# A helical minibinder against a phage tail completion protein

The target is the tail completion protein of an uncultured Caudovirales phage, and the starting design is an 89-residue minibinder. Nothing here is measured: all structures and outcomes are computed.

Target sequence: MEKTLNQLRKEFELIATEHRQINSFFFGEFLDAVSRDAVTYPMMVVSLQPSQIGDFNVGINAIITICDKYNQSDYDQINEIHSDCLSICKDIHTTFKQWRFEEFLDIEGTIATTPFINRSQDVTAGWTMELAVNIFDTENWCNIPFDNYDFKNN

Starting design: SAVKEYLRRKLKELEALEDLPDEERQRRAKDIMREVLVTLLAMYENAETLSERREAFKTFKILWKAAAKNQNDKNFHEKIVKKMREVLQ

Modelled complex:
Amino acid sequence: MEKTLNQLRKEFELIATEHRQINSFFFGEFLDAVSRDAVTYPMMVVSLQPSQIGDFNVGINAIITICDKYNQSDYDQINEIHSDCLSICKDIHTTFKQWRFEEFLDIEGTIATTPFINRSQDVTAGWTMELAVNIFDTENWCNIPFDNYDFKNN
Amino acid sequence: SAVKEYLRRKLKELEALEDLPDEERQRRAKDIMREVLVTLLAMYENAETLSERREAFKTFKILWKAAAKNQNDKNFHEKIVKKMREVLQ
Repeated sequence: MEKTLNQLRKEFELIATEHRQINSFFFGEFLDAVSRDAVTYPMMVVSLQPSQIGDFNVGINAIITICDKYNQSDYDQINEIHSDCLSICKDIHTTFKQWRFEEFLDIEGTIATTPFINRSQDVTAGWTMELAVNIFDTENWCNIPFDNYDFKNN
Repeated sequence: SAVKEYLRRKLKELEALEDLPDEERQRRAKDIMREVLVTLLAMYENAETLSERREAFKTFKILWKAAAKNQNDKNFHEKIVKKMREVLQ
């Protein structure tokens, strides 16, 4: 079964929906995620990165951000957020190792993670995960929805 | 096994490309590998035993990862031949 970008998005959303410590999900840019009304935290944001189409795969790069809000006057809260968000990142990584999506996906076994603290507009802290997803591509010429059938045969 | 017998025939096809000019050699190697990957998936889908099914899928994943990793490598043919020999050991 060929996997679309929408199907991949739904797999990430399922992780966020089922994880008891993730309270909201956004597929898009981080600044757009935190700018929404009534955002609940911790939030999982999945952001697309430059990606590639190869001879044997569609390579999709993404960043998963797990973040929470903190009170700038309470630095102990930042430490707790970093601890909680890293645990969520570990849970996501464990899920990838157990739940390899479909047989036509491949995800790196080691995922780079980076902590952050945003101190300006939306006072958030958390962790990012760098993810590379490879989708097997059959290159089936016959499935391309061109208007002219004879075009495909020439 | 049926998987290994198939791969031995395809390895011979890949090795037969050795005397071709570089551009044609790499292109033909990719064509053969595309056929191999599709065929391994068909073997997986049509497998009669769990053992055959597991072998076909495991072999598919190994060779697919190698093909995808090396698809922009000017030495694609050589890398794939090496990997297929390793699978057949």

The binder lays helices 2 and 3 across the target's strands and adjoining loops. Target Phe56, in a loop, is surrounded by binder side chains including Met33, Leu37, Ala67 and Phe76. Target Phe136, on a strand, meets binder Leu37, Leu41, Phe60 and Trp64. Around these nonpolar contacts, binder Lys30, Arg34 and Lys65 form salt bridges with target Asp55, Glu139 and Asp106, respectively.

Every substitution is made in the binder, and each mutant is compared with the template, the best design so far.

## 1. Methionine 33 to valine, arginine 34 to leucine, leucine 41 to phenylalanine

Together, these helix 2 substitutions are predicted to be roughly neutral for binding, and the template stays. Val33 still meets target Phe56, Leu34 trades the salt bridge to target Glu139 for contact with Thr138, and position 41 shifts from target Phe136 to Phe104. New packing may offset the losses, but the individual effects cannot be separated.

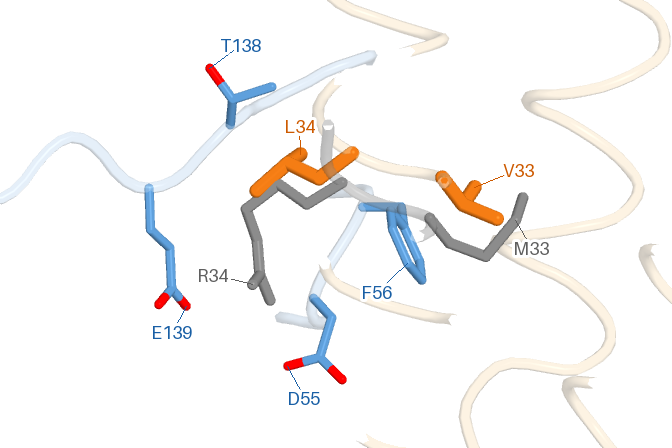
Arginine 34 to leucine and methionine 33 to valine, with old side chains in gray, new ones in orange, and target Asp55, Phe56, Thr138 and Glu139 in blue. Here and below, any dashes link polar atoms that lie close in one sampled model; a bond that most other predictions lack is treated as absent in the text.

## 2. Leucine 37 to tyrosine, phenylalanine 60 to tyrosine, glutamine 71 to phenylalanine

In silico, this mutant looks like a severe downgrade, with no reliable placement on the target. In the template, Leu37 touches both target Phe56 and Phe136, while Gln71 hydrogen-bonds to target Asn57 and the backbone of Asp55 and Phe56. A phenyl ring cannot make those bonds, and tyrosine may crowd position 37, though no single substitution can be blamed.

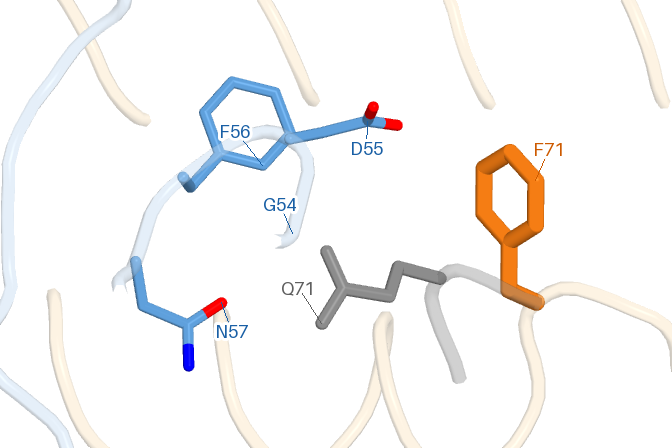
Glutamine 71 to phenylalanine, with target Gly54, Asp55, Phe56 and Asn57.

## 3. Alanine 29 to serine

The mutant's predicted binding parallels that of the template, which is retained. Neither residue makes lasting contact with the target from this helix 2 position. A hydrogen bond from binder Tyr44 to target Glu103 disappears, apparently at little cost.

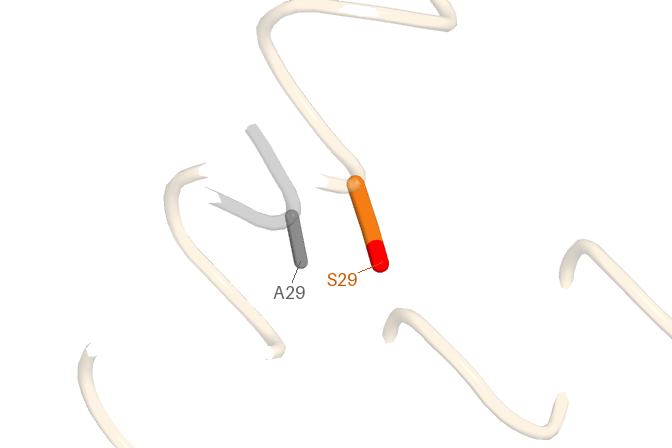
Alanine 29 to serine, with no target residue near enough to draw.

## 4. Phenylalanine 60 to tyrosine

The predicted affinity with tyrosine exceeds that of the template, and this mutant replaces it. On helix 3, the ring keeps its contact with target Phe136 and now also lies against Glu103, hydrogen-bonding to its backbone. The added hydroxyl plausibly helps by finding a polar partner without sacrificing aromatic packing. Elsewhere, binder Arg34 gains a salt bridge to target Asp55 and binder Phe57 reaches target Phe101, while binder Tyr44 loses its hydrogen bond.

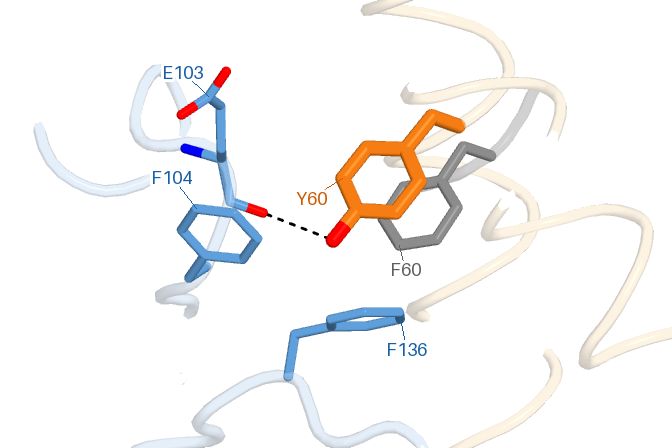
Phenylalanine 60 to tyrosine, with target Glu103, Phe104 and Phe136.

## 5. Threonine 59 to asparagine

This mutant is expected to bind about as well as the Tyr60 template and is not kept. Although next to an interface residue on helix 3, position 59 has no persistent target contact with either side chain.

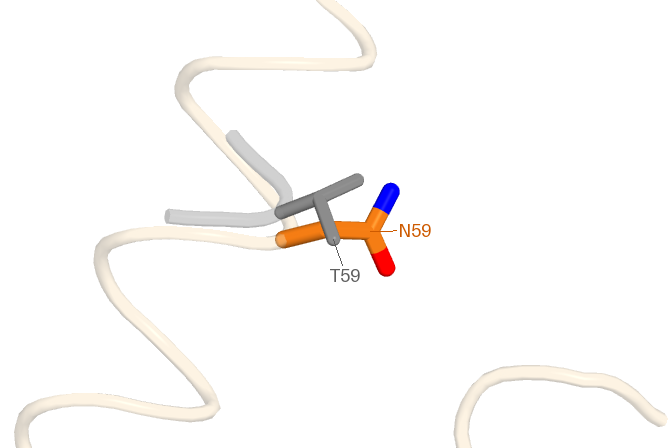
Threonine 59 to asparagine, with no target residue close enough to show.

## 6. Arginine 34 to asparagine

After this substitution, the computed affinity is lower. Arginine bridges target Asp55 and Glu139 and rests against Phe56, whereas the shorter, neutral asparagine only grazes Phe56 and Glu139. Losing charge and packing together probably explains the decline, since leucine, tolerated within mutant 1, preserves packing.

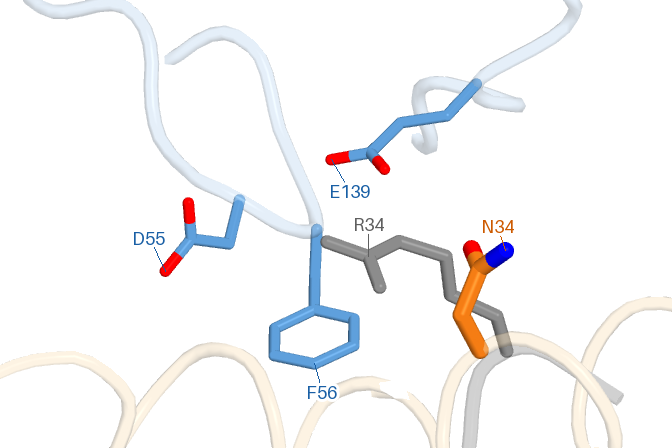
Arginine 34 to asparagine, with target Asp55, Phe56 and Glu139.

## 7. Alanine 66 to leucine

Applied to the template, this substitution is about neutral for predicted binding and is set aside. Neither side chain steadily engages the target from this part of helix 3, so the added nonpolar surface apparently finds no partner.

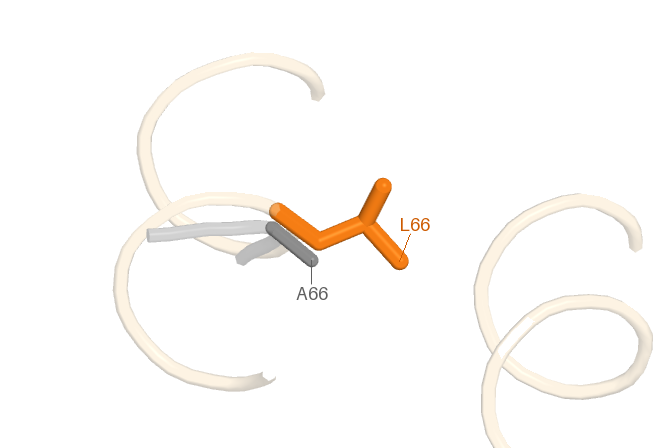
Alanine 66 to leucine, with no target residue within drawing range.

## 8. Leucine 37 to aspartate

Checked computationally, aspartate looks like a major downgrade, and the complex has no dependable arrangement. Leucine packs against target Phe56 and Phe136. A carboxylate here would have to shed water without a compensating charge, a likely reason for so large a loss from one substitution.

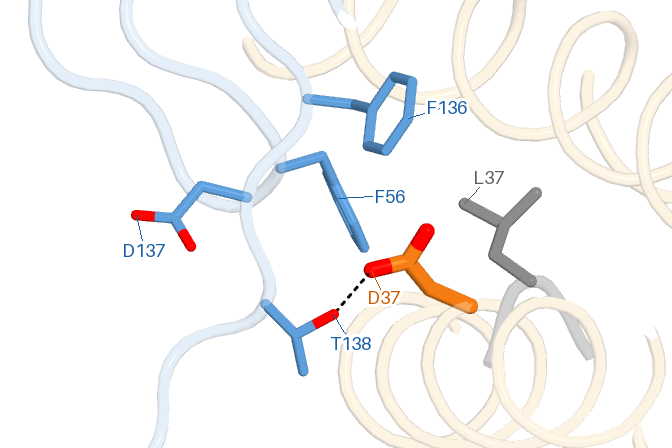
Leucine 37 to aspartate, with target Phe56, Phe136, Asp137 and Thr138.

## 9. Lysine 61 to alanine

In modelled binding, this mutant underperforms the template. Lysine, on helix 3, lies against target Arg100 and hydrogen-bonds to the backbone of Glu102 and Leu105, while alanine meets only target Phe101. Binder Phe57 and Tyr60 also lose hold of target Glu103, suggesting that lysine supports a wider network in this template.

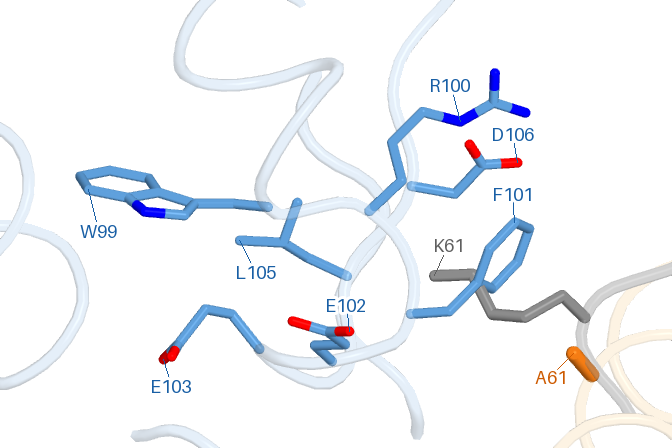
Lysine 61 to alanine, with target residues including Arg100, Phe101, Glu102 and Leu105.

## 10. Lysine 65 to arginine

The predicted affinity with arginine roughly equals that of the template, so lysine stays. Both form a salt bridge with target Asp106, which may be what matters here. Arginine also approaches the like-charged target Arg100, and binder Tyr60 loses its packing against target Glu103, without evident net cost.

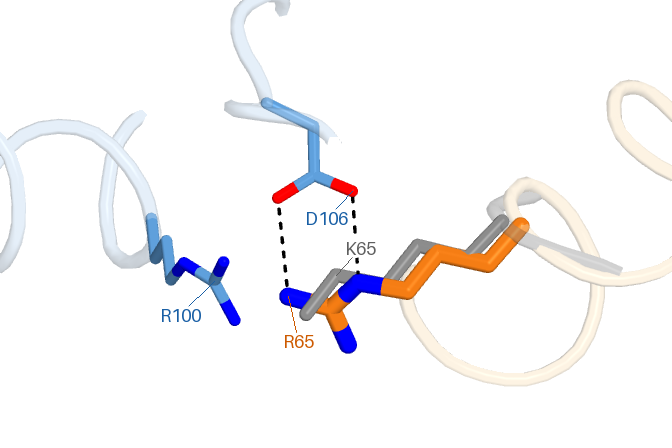
Lysine 65 to arginine, with target Arg100 and Asp106.

## 11. Tyrosine 60 to histidine

This mutant is expected to bind less well. Histidine touches target Phe104 and Phe136 but gives up the packing and backbone hydrogen bond at Glu103. Its smaller, more polar ring probably buries too little surface to compensate.

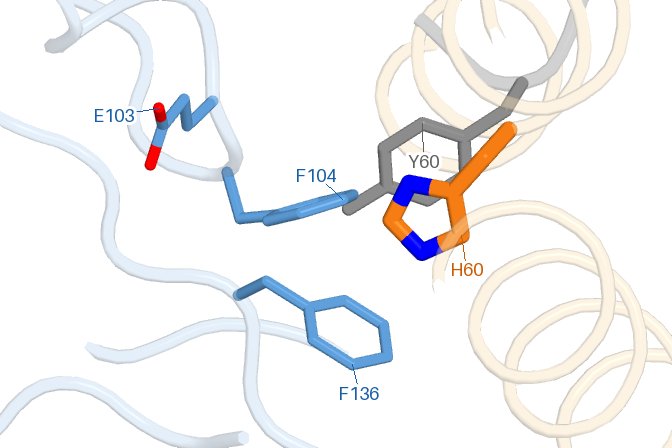
Tyrosine 60 to histidine, with target Glu103, Phe104 and Phe136.

## 12. Arginine 34 to leucine, leucine 37 to phenylalanine, leucine 41 to phenylalanine

After these substitutions, predicted affinity is far lower and the binder's placement is uncertain. Leu34 and Phe41 are tolerated in mutant 1, so suspicion falls on Phe37, which may be too bulky beside target Phe56 and Phe136. The two mutants also differ at positions 33 and 60, leaving that inference tentative.

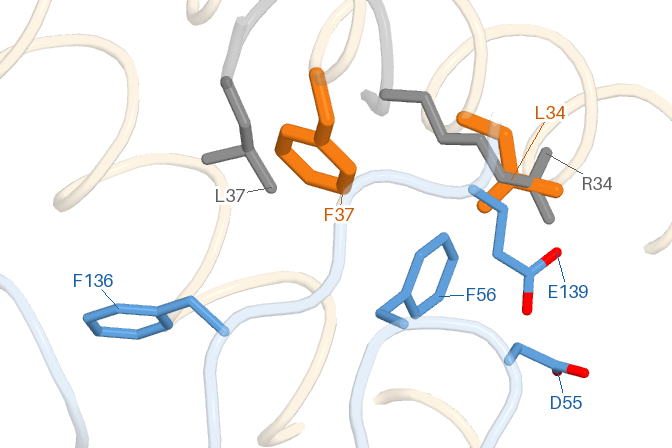
Arginine 34 to leucine and leucine 37 to phenylalanine, with target Asp55, Phe56, Phe136 and Glu139.

## 13. Tyrosine 44 to lysine, phenylalanine 57 to tyrosine, glutamine 71 to arginine

This combination is predicted to disfavor binding strongly, and no trustworthy complex emerges. In the template, Tyr44 only brushes target Glu103, while Phe57 lies along target Phe101, Glu102 and Glu103. As in mutant 2, removing the hydrogen bonds of binder Gln71 is a plausible cause, but it is not tested alone.

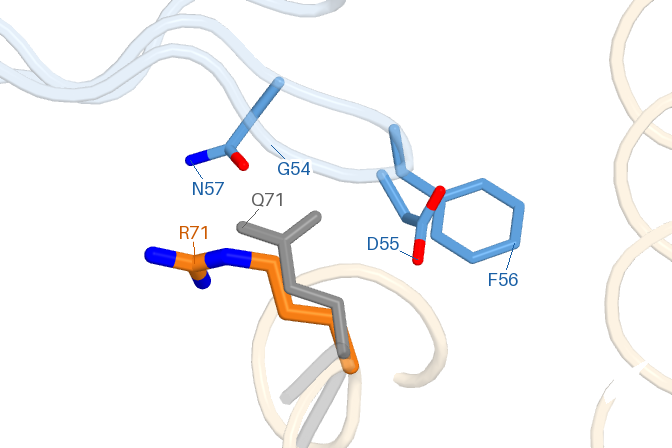
Glutamine 71 to arginine, with target Gly54, Asp55, Phe56 and Asn57.

## 14. Valine 38 to arginine, tyrosine 60 to tryptophan, lysine 61 to alanine

In silico, this mutant looks like an upgrade, and it becomes the template. Where valine scarcely reaches target Thr138, Arg38 extends from helix 2 to hydrogen-bond with that side chain and the backbone of Thr138 and Glu139, also touching Asn140.

Trp60 forgoes the bond to target Glu103 but contacts Phe101, Phe104 and Phe136, and Ala61 joins it against target Phe101. Nonpolar packing seems to replace the earlier polar network, although the gain belongs to the substitutions jointly.

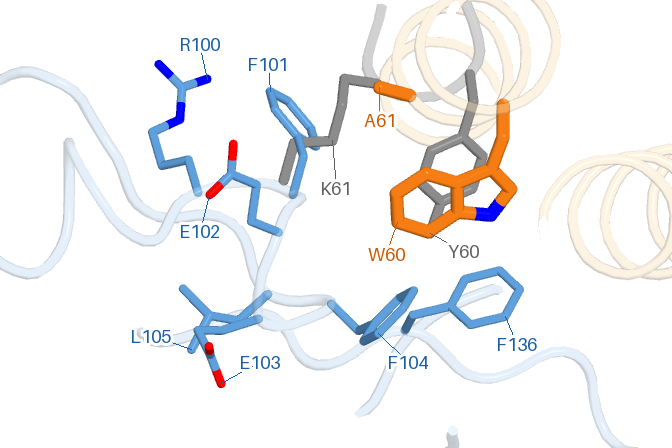
Tyrosine 60 to tryptophan and lysine 61 to alanine, with target residues including Phe101, Glu103, Phe104 and Phe136.

## 15. Alanine 68 to methionine

In predicted binding, this mutant outperforms the template and takes its place. Alanine hardly reaches target Phe56, whereas methionine extends from helix 3 across Phe56, Asn57, Asp106 and Asn134. Its flexible chain probably fills unused space, outweighing a lost hydrogen bond from binder Arg38 to the backbone of target Glu139.

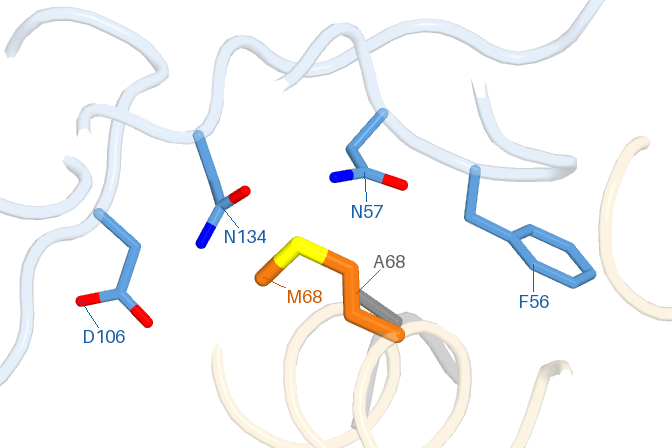
Alanine 68 to methionine, with target Phe56, Asn57, Asp106 and Asn134.

## 16. Alanine 61 to lysine

The computed affinity with lysine restored trails far behind that of the template. Lysine regains its bonds to the backbone of target Glu102 and Leu105 and adds a salt bridge to Asp106. However, its position loses contact with target Phe101, and binder Arg34, Leu37 and Arg38 lose packing against the target loop from Thr138 to Asn140.

The preference seen in mutant 9 is thus reversed. Lysine may suit a neighboring Tyr60 yet disturb the fit with Trp60, but the templates also differ at positions 38 and 68, and the contacts do not fully explain the size of the loss.

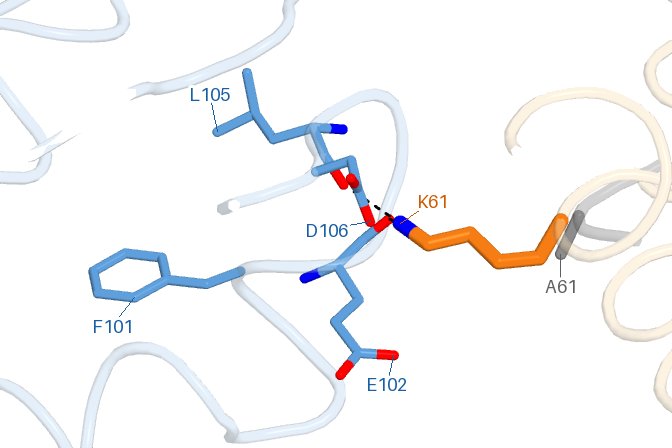
Alanine 61 to lysine, with target Phe101, Glu102, Leu105 and Asp106.

## 17. Methionine 68 to lysine

This mutant is expected to bind more weakly. Lys68 forms a salt bridge with target Asp106 as binder Lys65 loses its own, so one ion pair merely replaces another. Position 68 also leaves target Phe56, and binder Gln71 loses its bond to that residue's backbone, which together probably account for the decline.

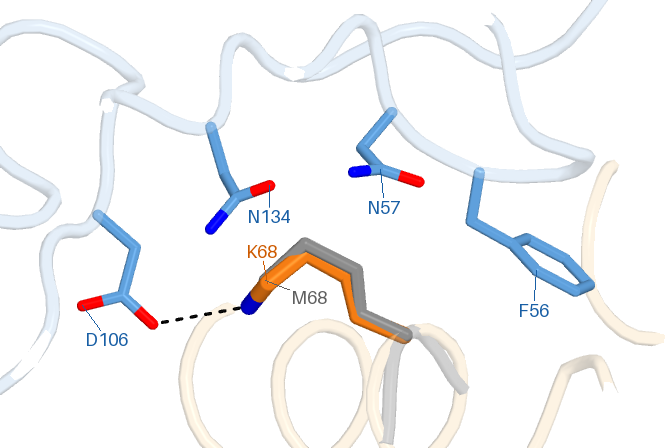
Methionine 68 to lysine, with target Phe56, Asn57, Asp106 and Asn134.

## The resulting design and what the target wants

The best design is mutant 15, which carries Arg38, Trp60, Ala61 and Met68. It is predicted to bind far better than the starting design, and its interface is modelled with confidence.

Final sequence: SAVKEYLRRKLKELEALEDLPDEERQRRAKDIMREVLRTLLAMYENAETLSERREAFKTWAILWKAAMKNQNDKNFHEKIVKKMREVLQ

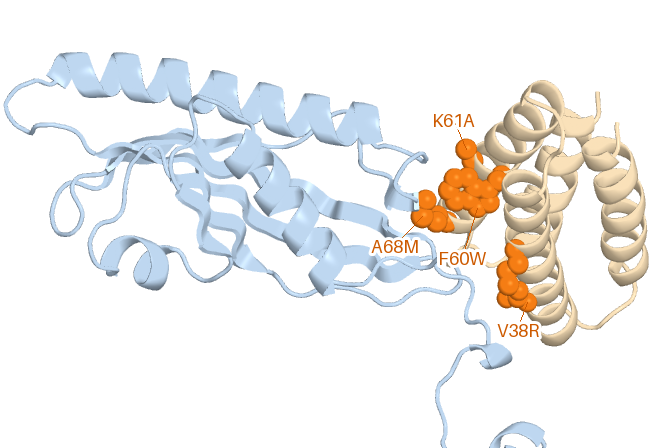
The final complex, with the target in pale blue, the binder in pale orange and side chains that differ from the start as orange spheres.

The predictions favor close nonpolar coverage of the target's phenylalanines. On the binder, this means leucine at 37 against target Phe56 and Phe136, methionine at 68 beside target Phe56, and a large aromatic ring at 60. Position 61 depends on its surroundings: lysine is favored in the Tyr60 template, and alanine strongly so in the final design. Binder Trp64 lies broadly across the target's strands, though its contribution is untested.

Around this core, the favored designs place positive side chains at 30, 34 and 65 opposite target carboxylates, with Arg38 and Gln71 hydrogen-bonding to the target's loops. Substitutions at 29, 59 and 66, which lack steady target contact, offer no predicted gain.

The predictions disfavor aspartate at 37, asparagine at 34, histidine at 60 and lysine at 68. Aromatic rings at 37 and replacements for Gln71 also look risky, although that evidence comes only from combined substitutions.